The target was a bacterial TipAS antibiotic-recognition domain-containing protein.

Target sequence: MSDPKYKRYVTEMFERNREKMMKFMLLNQDYGKDKKGLKEQFDQEGKEIQEIVEEWMGRLCKQMEKGQNGSYSGKLADKFLQEVVKYFTYYHEIGIQFKKGR

Starting minibinder sequence: MSKKTKLRILLKRLKRYLRILEKFLAGGRSIEEIVEEELEKEEDEEESEEEVEEEVELLKKATISDPAMVIFVVEVLIVRVLKSA

In silico complex, binder last:
Amino acid sequence: MSDPKYKRYVTEMFERNREKMMKFMLLNQDYGKDKKGLKEQFDQEGKEIQEIVEEWMGRLCKQMEKGQNGSYSGKLADKFLQEVVKYFTYYHEIGIQFKKGR
Amino acid sequence: MSKKTKLRILLKRLKRYLRILEKFLAGGRSIEEIVEEELEKEEDEEESEEEVEEEVELLKKATISDPAMVIFVVEVLIVRVLKSA
Repeated sequence: MSDPKYKRYVTEMFERNREKMMKFMLLNQDYGKDKKGLKEQFDQEGKEIQEIVEEWMGRLCKQMEKGQNGSYSGKLADKFLQEVVKYFTYYHEIGIQFKKGR
Repeated sequence: MSKKTKLRILLKRLKRYLRILEKFLAGGRSIEEIVEEELEKEEDEEESEEEVEEEVELLKKATISDPAMVIFVVEVLIVRVLKSA
């Protein structure tokens, strides 16, 4: 019936941090086109994005624990993060070092 | 590519994104339907197909989201066009 709460939390996170989220969405797109050239900047700016995402994911899980027993917090966090990755395709590459091979 | 051609392509992208936003806000249609319709209307041999496809994918990923996220994504794409000018 109504939107899932994890999606509403993602929307609120983006709206409350518009400038940073917009800037990183642009950088994420550019990073996908030139990973070698933008890796340092991507990791540097991505660190703050990770902190924001983890803060909001934690708020969501805490609210569920308060209102319910919180027995499914891990799955909820996964759904929240899955939604974030739709907009930040390379989110999981933040801070990951690629020395050899690929 | 000449400066005139680059500017023409960027302006064309801006107009397309604004039309997409206008039609989405009018309601009754999914963003996916609107995007496909707008892309079929316009063909430009000098516009990078890969860049258009990447921008379309971002819009399509937003289609199941809150209207605020669709607006957010369109605003990001507009900023990208303006930065490329």

All structures and binding outcomes here were computed, and none was measured.

The first mutant carried p.Ser65Val and p.Ala68Arg, and the prediction was a setback. The binder's Ser65, on helix 3, had hydrogen-bonded to the target's Glu83 and Tyr87, while Ala68, on helix 4, had only grazed target Thr11 and Glu15. The mutant could not be placed reliably, but valine has no hydroxyl to make those bonds, which may have contributed.

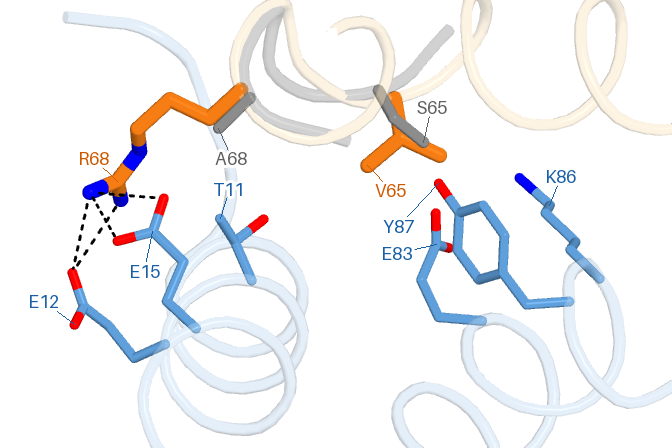
Substitutions p.Ser65Val and p.Ala68Arg are shown near target Thr11, Glu15, Glu83 and Tyr87, with old side chains gray, new ones orange and target residues blue. Dashes in these pictures mark polar contacts in a single prediction; a bond that most other predictions lack is treated as absent in the text.

Swapping in p.Asp66Pro and p.Arg80His left a far weaker predicted binder, with no dependable pose. The binder's loop residue Asp66 had sat near the like-charged target Asp3. Arg80, on helix 4, had packed against target Leu26 and Gln29, hydrogen-bonded to Gln29 and formed a salt bridge with Asp30, though close to the positive Lys33. Histidine may have lacked the reach, or proline may have strained the loop.

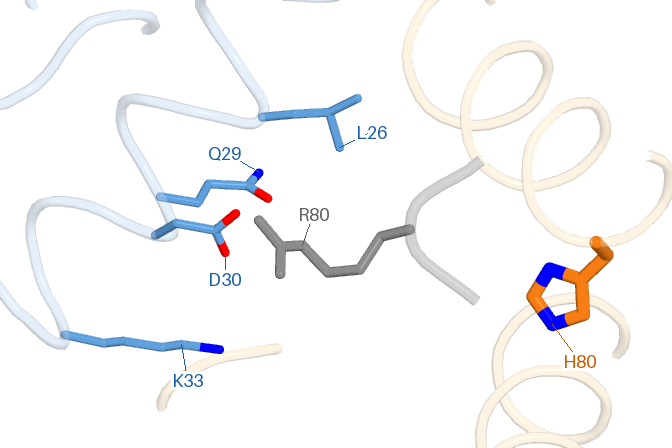
Here p.Arg80His is laid onto the parent's pose beside target Leu26, Gln29, Asp30 and Lys33.

What p.Val73Leu and p.Arg80Asn did to predicted binding was weaken it. The binder's Val73, on helix 4, had rested against target Tyr87. The new contacts were uncertain, but leucine needs more room, and a short, neutral asparagine cannot reproduce arginine's salt bridge to target Asp30.

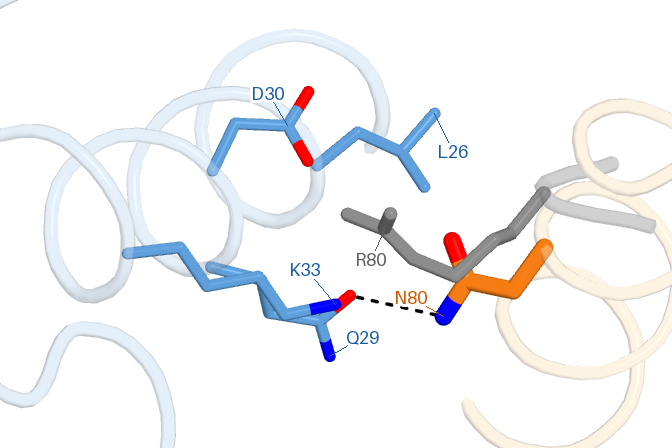
Target Leu26, Gln29, Asp30 and Lys33 are drawn around p.Arg80Asn.

Once p.Met69Tyr and p.Phe72Tyr were made, the modelled grip was far looser than that of the parent sequence. On binder helix 4, Met69 had touched target Thr11, Phe14 and Tyr87, and Phe72 had nestled among target Phe14, Arg18, Met21, Met22 and Met25. No trustworthy pose emerged, perhaps because this largely nonpolar surface suited neither added bulk nor buried hydroxyls.

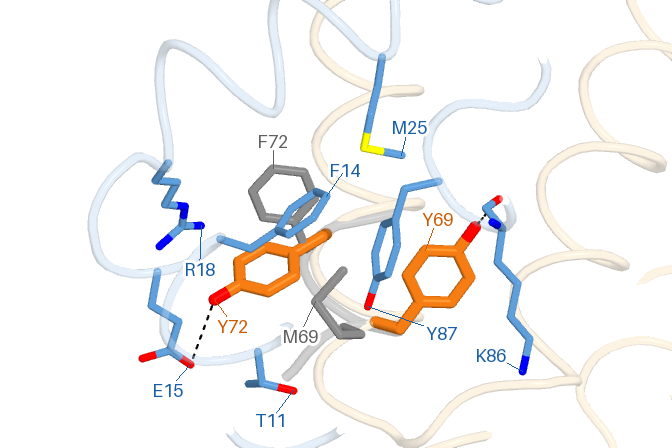
Substitutions p.Met69Tyr and p.Phe72Tyr appear with target Thr11, Phe14, Arg18, Met25 and Tyr87.

As a result of p.Ile64Glu and p.Asp66Ser, predicted affinity was gained. On binder helix 3, Glu64 kept isoleucine's backbone hydrogen bond to target Lys7 and added a salt bridge to Lys86. In the loop, Ser66 exchanged a like-charge approach to target Asp3 for a hydrogen bond to Thr11. Either gain might have outweighed the packing lost elsewhere against target Met25, Leu26 and Gln29. This mutant became the parent sequence.

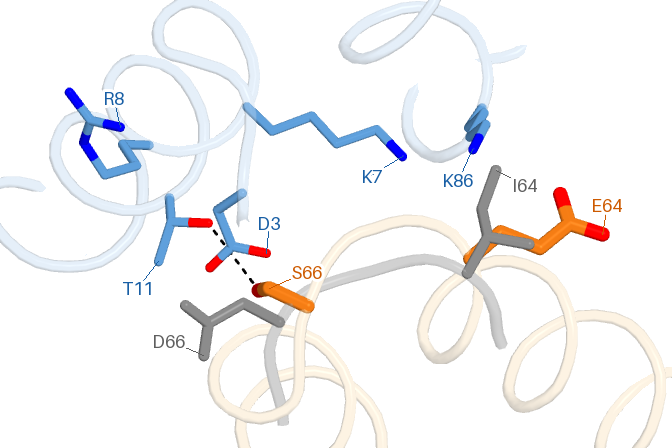
Substitutions p.Ile64Glu and p.Asp66Ser appear with target Asp3, Lys7, Thr11 and Lys86.

The computed outcome of p.Phe72Leu and p.Glu75Asp was a less stable complex. The binder's Leu72 still met target Phe14, Arg18 and Met22, but no longer packed against Met21 or Met25. Asp75, also on binder helix 4, preserved glutamate's salt bridge to target Arg18, so losing the broad aromatic ring seemed the likelier cause.

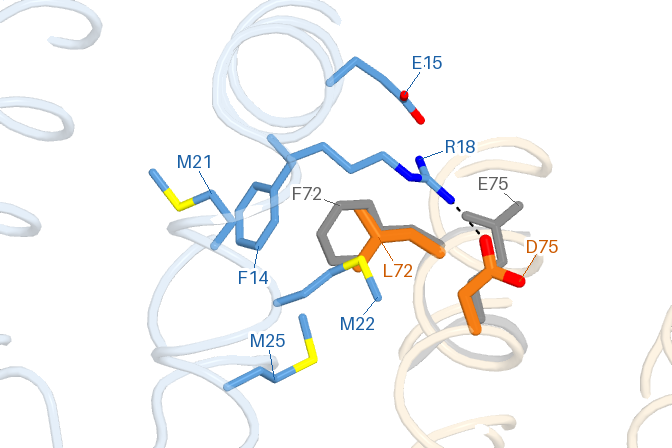
Target Phe14, Arg18, Met21, Met22 and Met25 are drawn around p.Phe72Leu and p.Glu75Asp.

For p.Phe72Ala with p.Val79Ala, the prediction was a large setback. The binder's Val79, on helix 4, had only brushed target Met22 and Leu26, whereas Phe72 had been extensively packed. The mutant's placement was unresolved, but cutting that ring back to a methyl group probably left a gap.

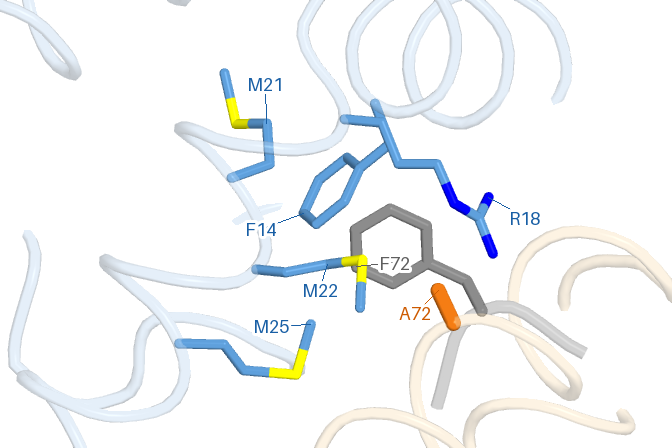
Here p.Phe72Ala is shown among target Phe14, Arg18, Met21, Met22 and Met25.

Introducing p.Ala62Glu and p.Ser65Gln left a much weaker predicted binder, whose position was unclear. The binder's Ala62, on helix 3, had lain at the edge of target Tyr87. Glutamate brought charge and bulk there, while glutamine, though polar, may have been too long to recreate serine's bonds to target Glu83 and Tyr87.

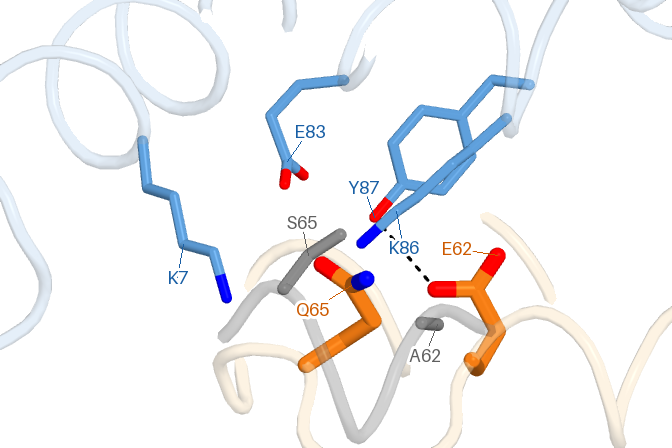
Substitutions p.Ala62Glu and p.Ser65Gln appear with target Lys7, Glu83, Lys86 and Tyr87.

What p.Ser65Tyr and p.Ala68Lys did to modelled binding was weaken it sharply. The binder's Tyr65 leaned on target Tyr87 without serine's hydrogen bonds, and Lys68 found no lasting partner. Binder Glu64 also lost its backbone bond to target Lys7. Aromatic packing was apparently a poor exchange for these polar contacts.

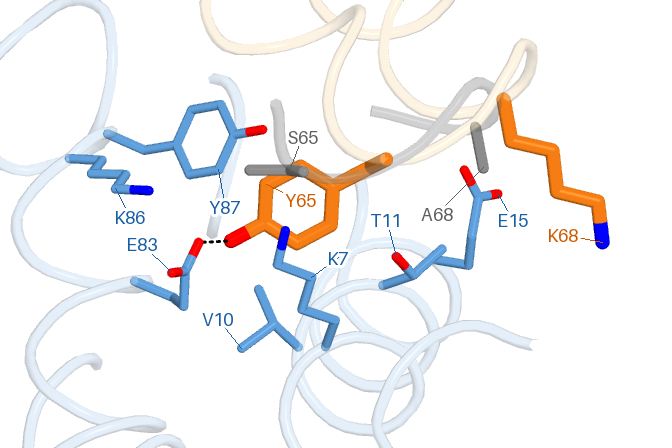
Target Lys7, Thr11, Glu15, Glu83 and Tyr87 are drawn around p.Ser65Tyr and p.Ala68Lys.

With p.Val76Met and p.Arg80Ile in place, the binder was expected to hold on far more loosely than the parent sequence. On binder helix 4, Met76 covered target Met22, Met25 and Leu26, just as valine had. Binder Ile80 stayed against target Leu26 and ended the like-charge approach to Lys33, but lost the hydrogen bond to Gln29. That loss, or crowding by methionine, could have been responsible.

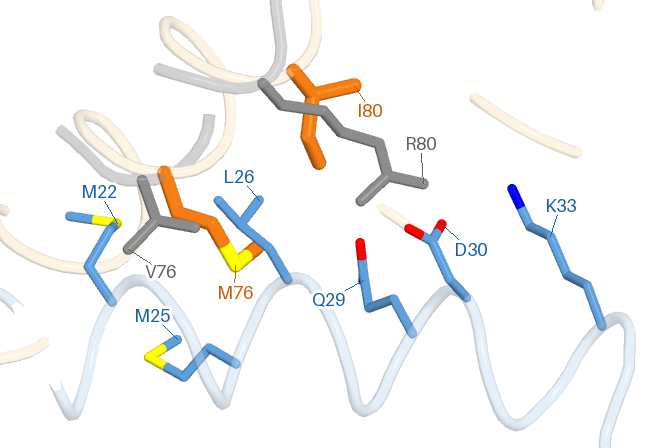
Substitutions p.Val76Met and p.Arg80Ile appear with target Met22, Met25, Leu26 and Gln29.

As a result of p.Glu54Ser and p.Ser65Glu, much predicted affinity was lost. On binder helix 3, Glu54 had only skimmed target Lys33, and serine stayed similarly peripheral. Binder Glu65 formed salt bridges with target Lys7 and Lys86, but gave up serine's hydrogen bonds and approached the negative Glu83. Binder Ser66 also let go of target Thr11. Repulsion and lost bonds plausibly outweighed the new bridges and other contacts gained elsewhere.

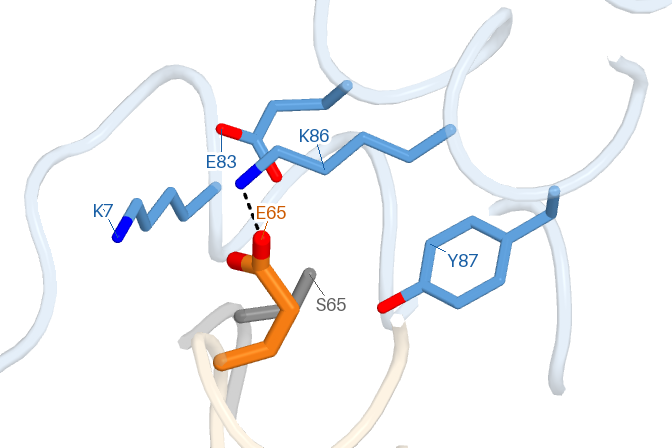
Here p.Ser65Glu is shown among target Lys7, Glu83, Lys86 and Tyr87.

The computed outcome of p.Tyr17Leu and p.Lys83Leu was a more stable complex. Position 17, on binder helix 1, had no persistent target contact before or after. On helix 4, Leu83 lightly touched target Leu26 where lysine had had no steady partner, and binder Arg80 no longer sat close to target Lys33. A nonpolar neighbor may have suited Leu26, but these small changes explained little. Both substitutions joined the parent sequence.

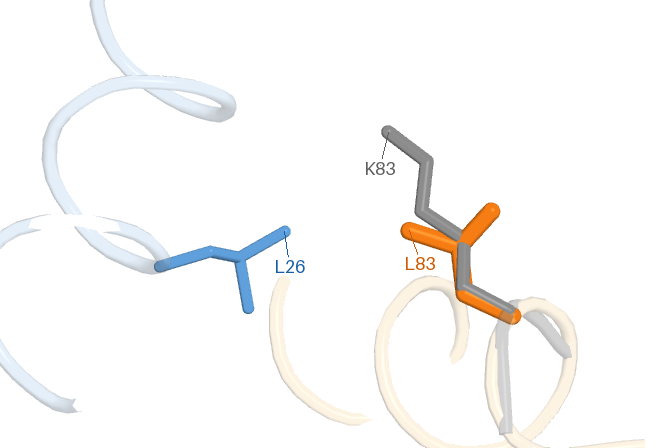
The binder's p.Lys83Leu is shown beside target Leu26.

For p.Leu58Glu with p.Arg80Phe, the prediction was a severe setback, with no reliable placement. The binder's Leu58, on helix 3, had made glancing contact with target Met25, Gln29, Lys86 and Tyr87. A charge may have been unwelcome on that partly nonpolar surface, and phenylalanine could not supply arginine's hydrogen bond to target Gln29.

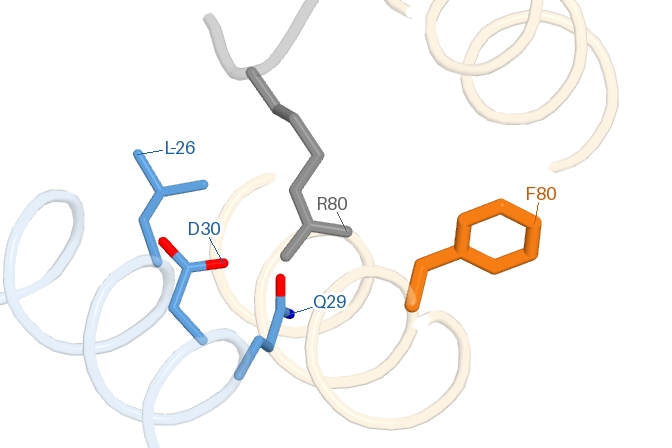
Here p.Arg80Phe is laid onto the parent's pose beside target Leu26, Gln29 and Asp30.

Swapping in p.Thr63Gly and p.Val74Leu produced a stronger predicted binder. Neither position 63 on binder helix 3 nor position 74 on helix 4 engaged the target consistently, before or after, so direct contacts did not explain the gain. An adjustment in how the binder's own helices fitted together was one possibility. Both substitutions were carried into the parent sequence.

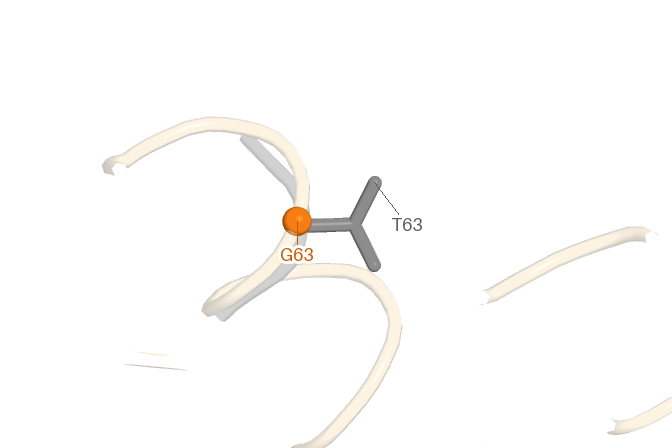
Substitution p.Thr63Gly is shown with no target residue near enough to draw.

What p.Val73Ile and p.Arg80Tyr did to computed binding was weaken it greatly. The binder's Ile73 reached target Met25 as well as Tyr87, and Tyr80 packed along target Leu26, Gln29 and Asp30, hydrogen-bonding to Asp30 and Lys33. Gone, however, were arginine's salt bridge to Asp30 and its bonds to Gln29 and the Leu26 backbone. So was the bridge that binder Glu54 had made to target Lys33 in this parent. The new contacts apparently could not compensate.

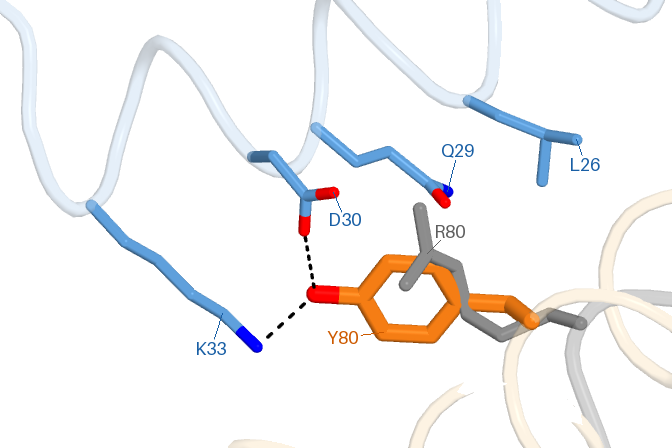
Target Leu26, Gln29, Asp30 and Lys33 are drawn around p.Arg80Tyr.

Once p.Ser65Gln and p.Val73Trp were made, the predicted grip was far looser than the parent's. The binder's Ser65 and Val73 had both met target Tyr87, one by hydrogen bonding and the other by packing. Enlarging both may have crowded that ring, although there was no credible pose to confirm it.

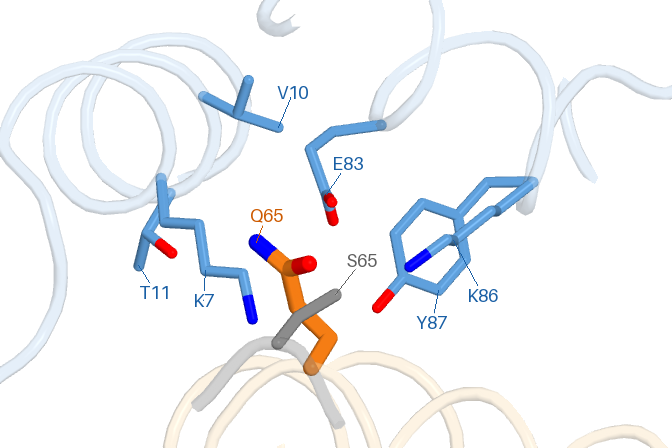
Here p.Ser65Gln is shown among target Lys7, Glu83, Lys86 and Tyr87.

As a result of p.Glu51Asp and p.Ser66Asp, predicted affinity was essentially neither gained nor lost. On binder helix 3, Asp51 turned a faint contact with target Lys33 into a salt bridge. Binder Asp66 kept the hydrogen bond to target Thr11 and added packing there, while Ser65 gained a bond to target Lys86. Aspartate thus seemed tolerable at 66, cautioning against crediting the earlier gain to its removal alone. The parent sequence was retained.

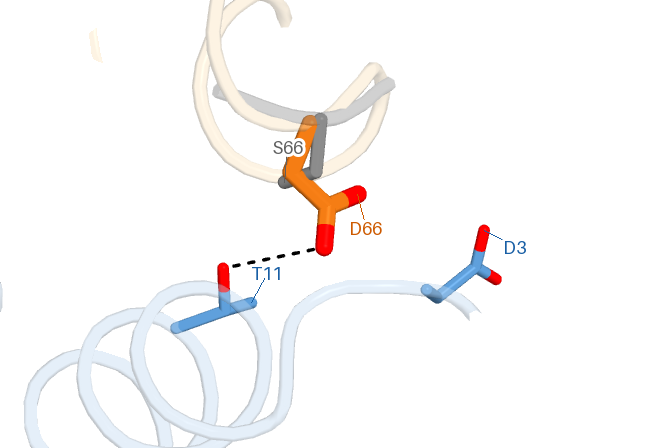
Substitution p.Ser66Asp appears with target Asp3 and Thr11.

The modelled outcome of p.Phe72Gln and p.Val76Phe was a strongly destabilized complex of uncertain geometry. Glutamine put a polar amide where the binder's ring had met target Phe14 and the nearby methionines. Phenylalanine at binder position 76 may have overfilled valine's place against target Met22, Met25 and Leu26.

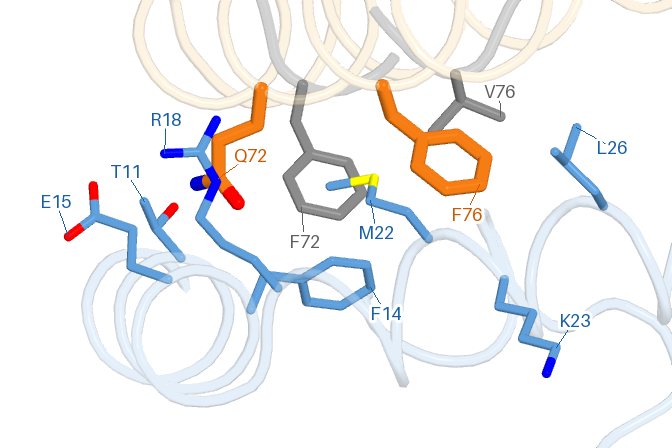
Target Phe14, Arg18, Met22 and Leu26 are drawn around p.Phe72Gln and p.Val76Phe.

For p.Glu64Tyr with p.Met69Asp, the prediction was a major setback, and no convincing pose was found. Tyrosine removed the charge behind binder Glu64's salt bridge to target Lys86. Aspartate introduced one where binder Met69 had lain against target Phe14 and Tyr87, and stripping water from a carboxylate there would probably be costly.

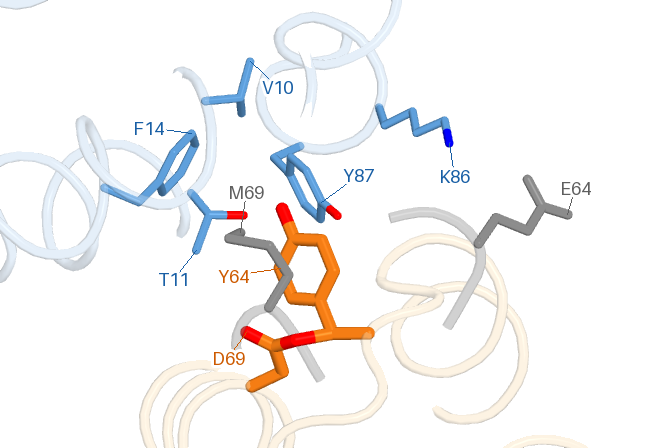
Substitutions p.Glu64Tyr and p.Met69Asp are laid onto the parent's pose near target Phe14, Lys86 and Tyr87.

The best design overall combined p.Tyr17Leu, p.Thr63Gly, p.Ile64Glu, p.Asp66Ser, p.Val74Leu and p.Lys83Leu. Its interface was confidently modelled, and its predicted binding ranked far above that of the starting design.

Final sequence: MSKKTKLRILLKRLKRLLRILEKFLAGGRSIEEIVEEELEKEEDEEESEEEVEEEVELLKKAGESSPAMVIFVLEVLIVRVLLSA

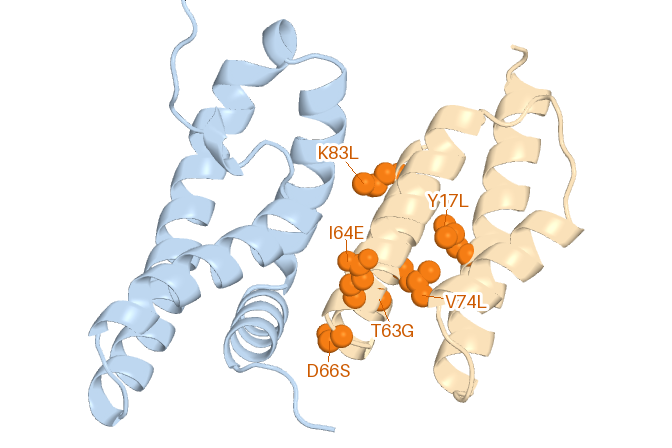
The whole final complex is shown with the target pale blue, the binder pale orange and side chains that differ from the start as orange spheres.

So what did this target want from a binder? The predictions favored a nonpolar face on binder helix 4: phenylalanine at 72 against target Phe14, Arg18, Met21, Met22 and Met25, methionine at 69 against Phe14 and Tyr87, and compact valines at 73, against Tyr87, and 76, against Met22, Met25 and Leu26.

Around that face, they favored well-matched polar groups. The binder's small Ser65 bonded to target Glu83 and Tyr87, and its long, positive Arg80 reached target Leu26, Gln29 and Asp30. Binder glutamates at 54, 64 and 75 paired with target Lys33, Lys86 and Arg18, respectively, while binder Lys61 packed against Lys86. Serine or aspartate at 66 could bond to target Thr11. Leucines at binder positions 17, 74 and 83 and glycine at 63 accompanied predicted gains despite little or no target contact.

Because substitutions came in pairs, each single-position preference remained an inference. Still, every mutant that replaced binder Ser65, Phe72 or Arg80 fared worse. The predictions favored keeping those residues, and avoiding extra bulk at 73 and 76 or polar groups at 69 and 72.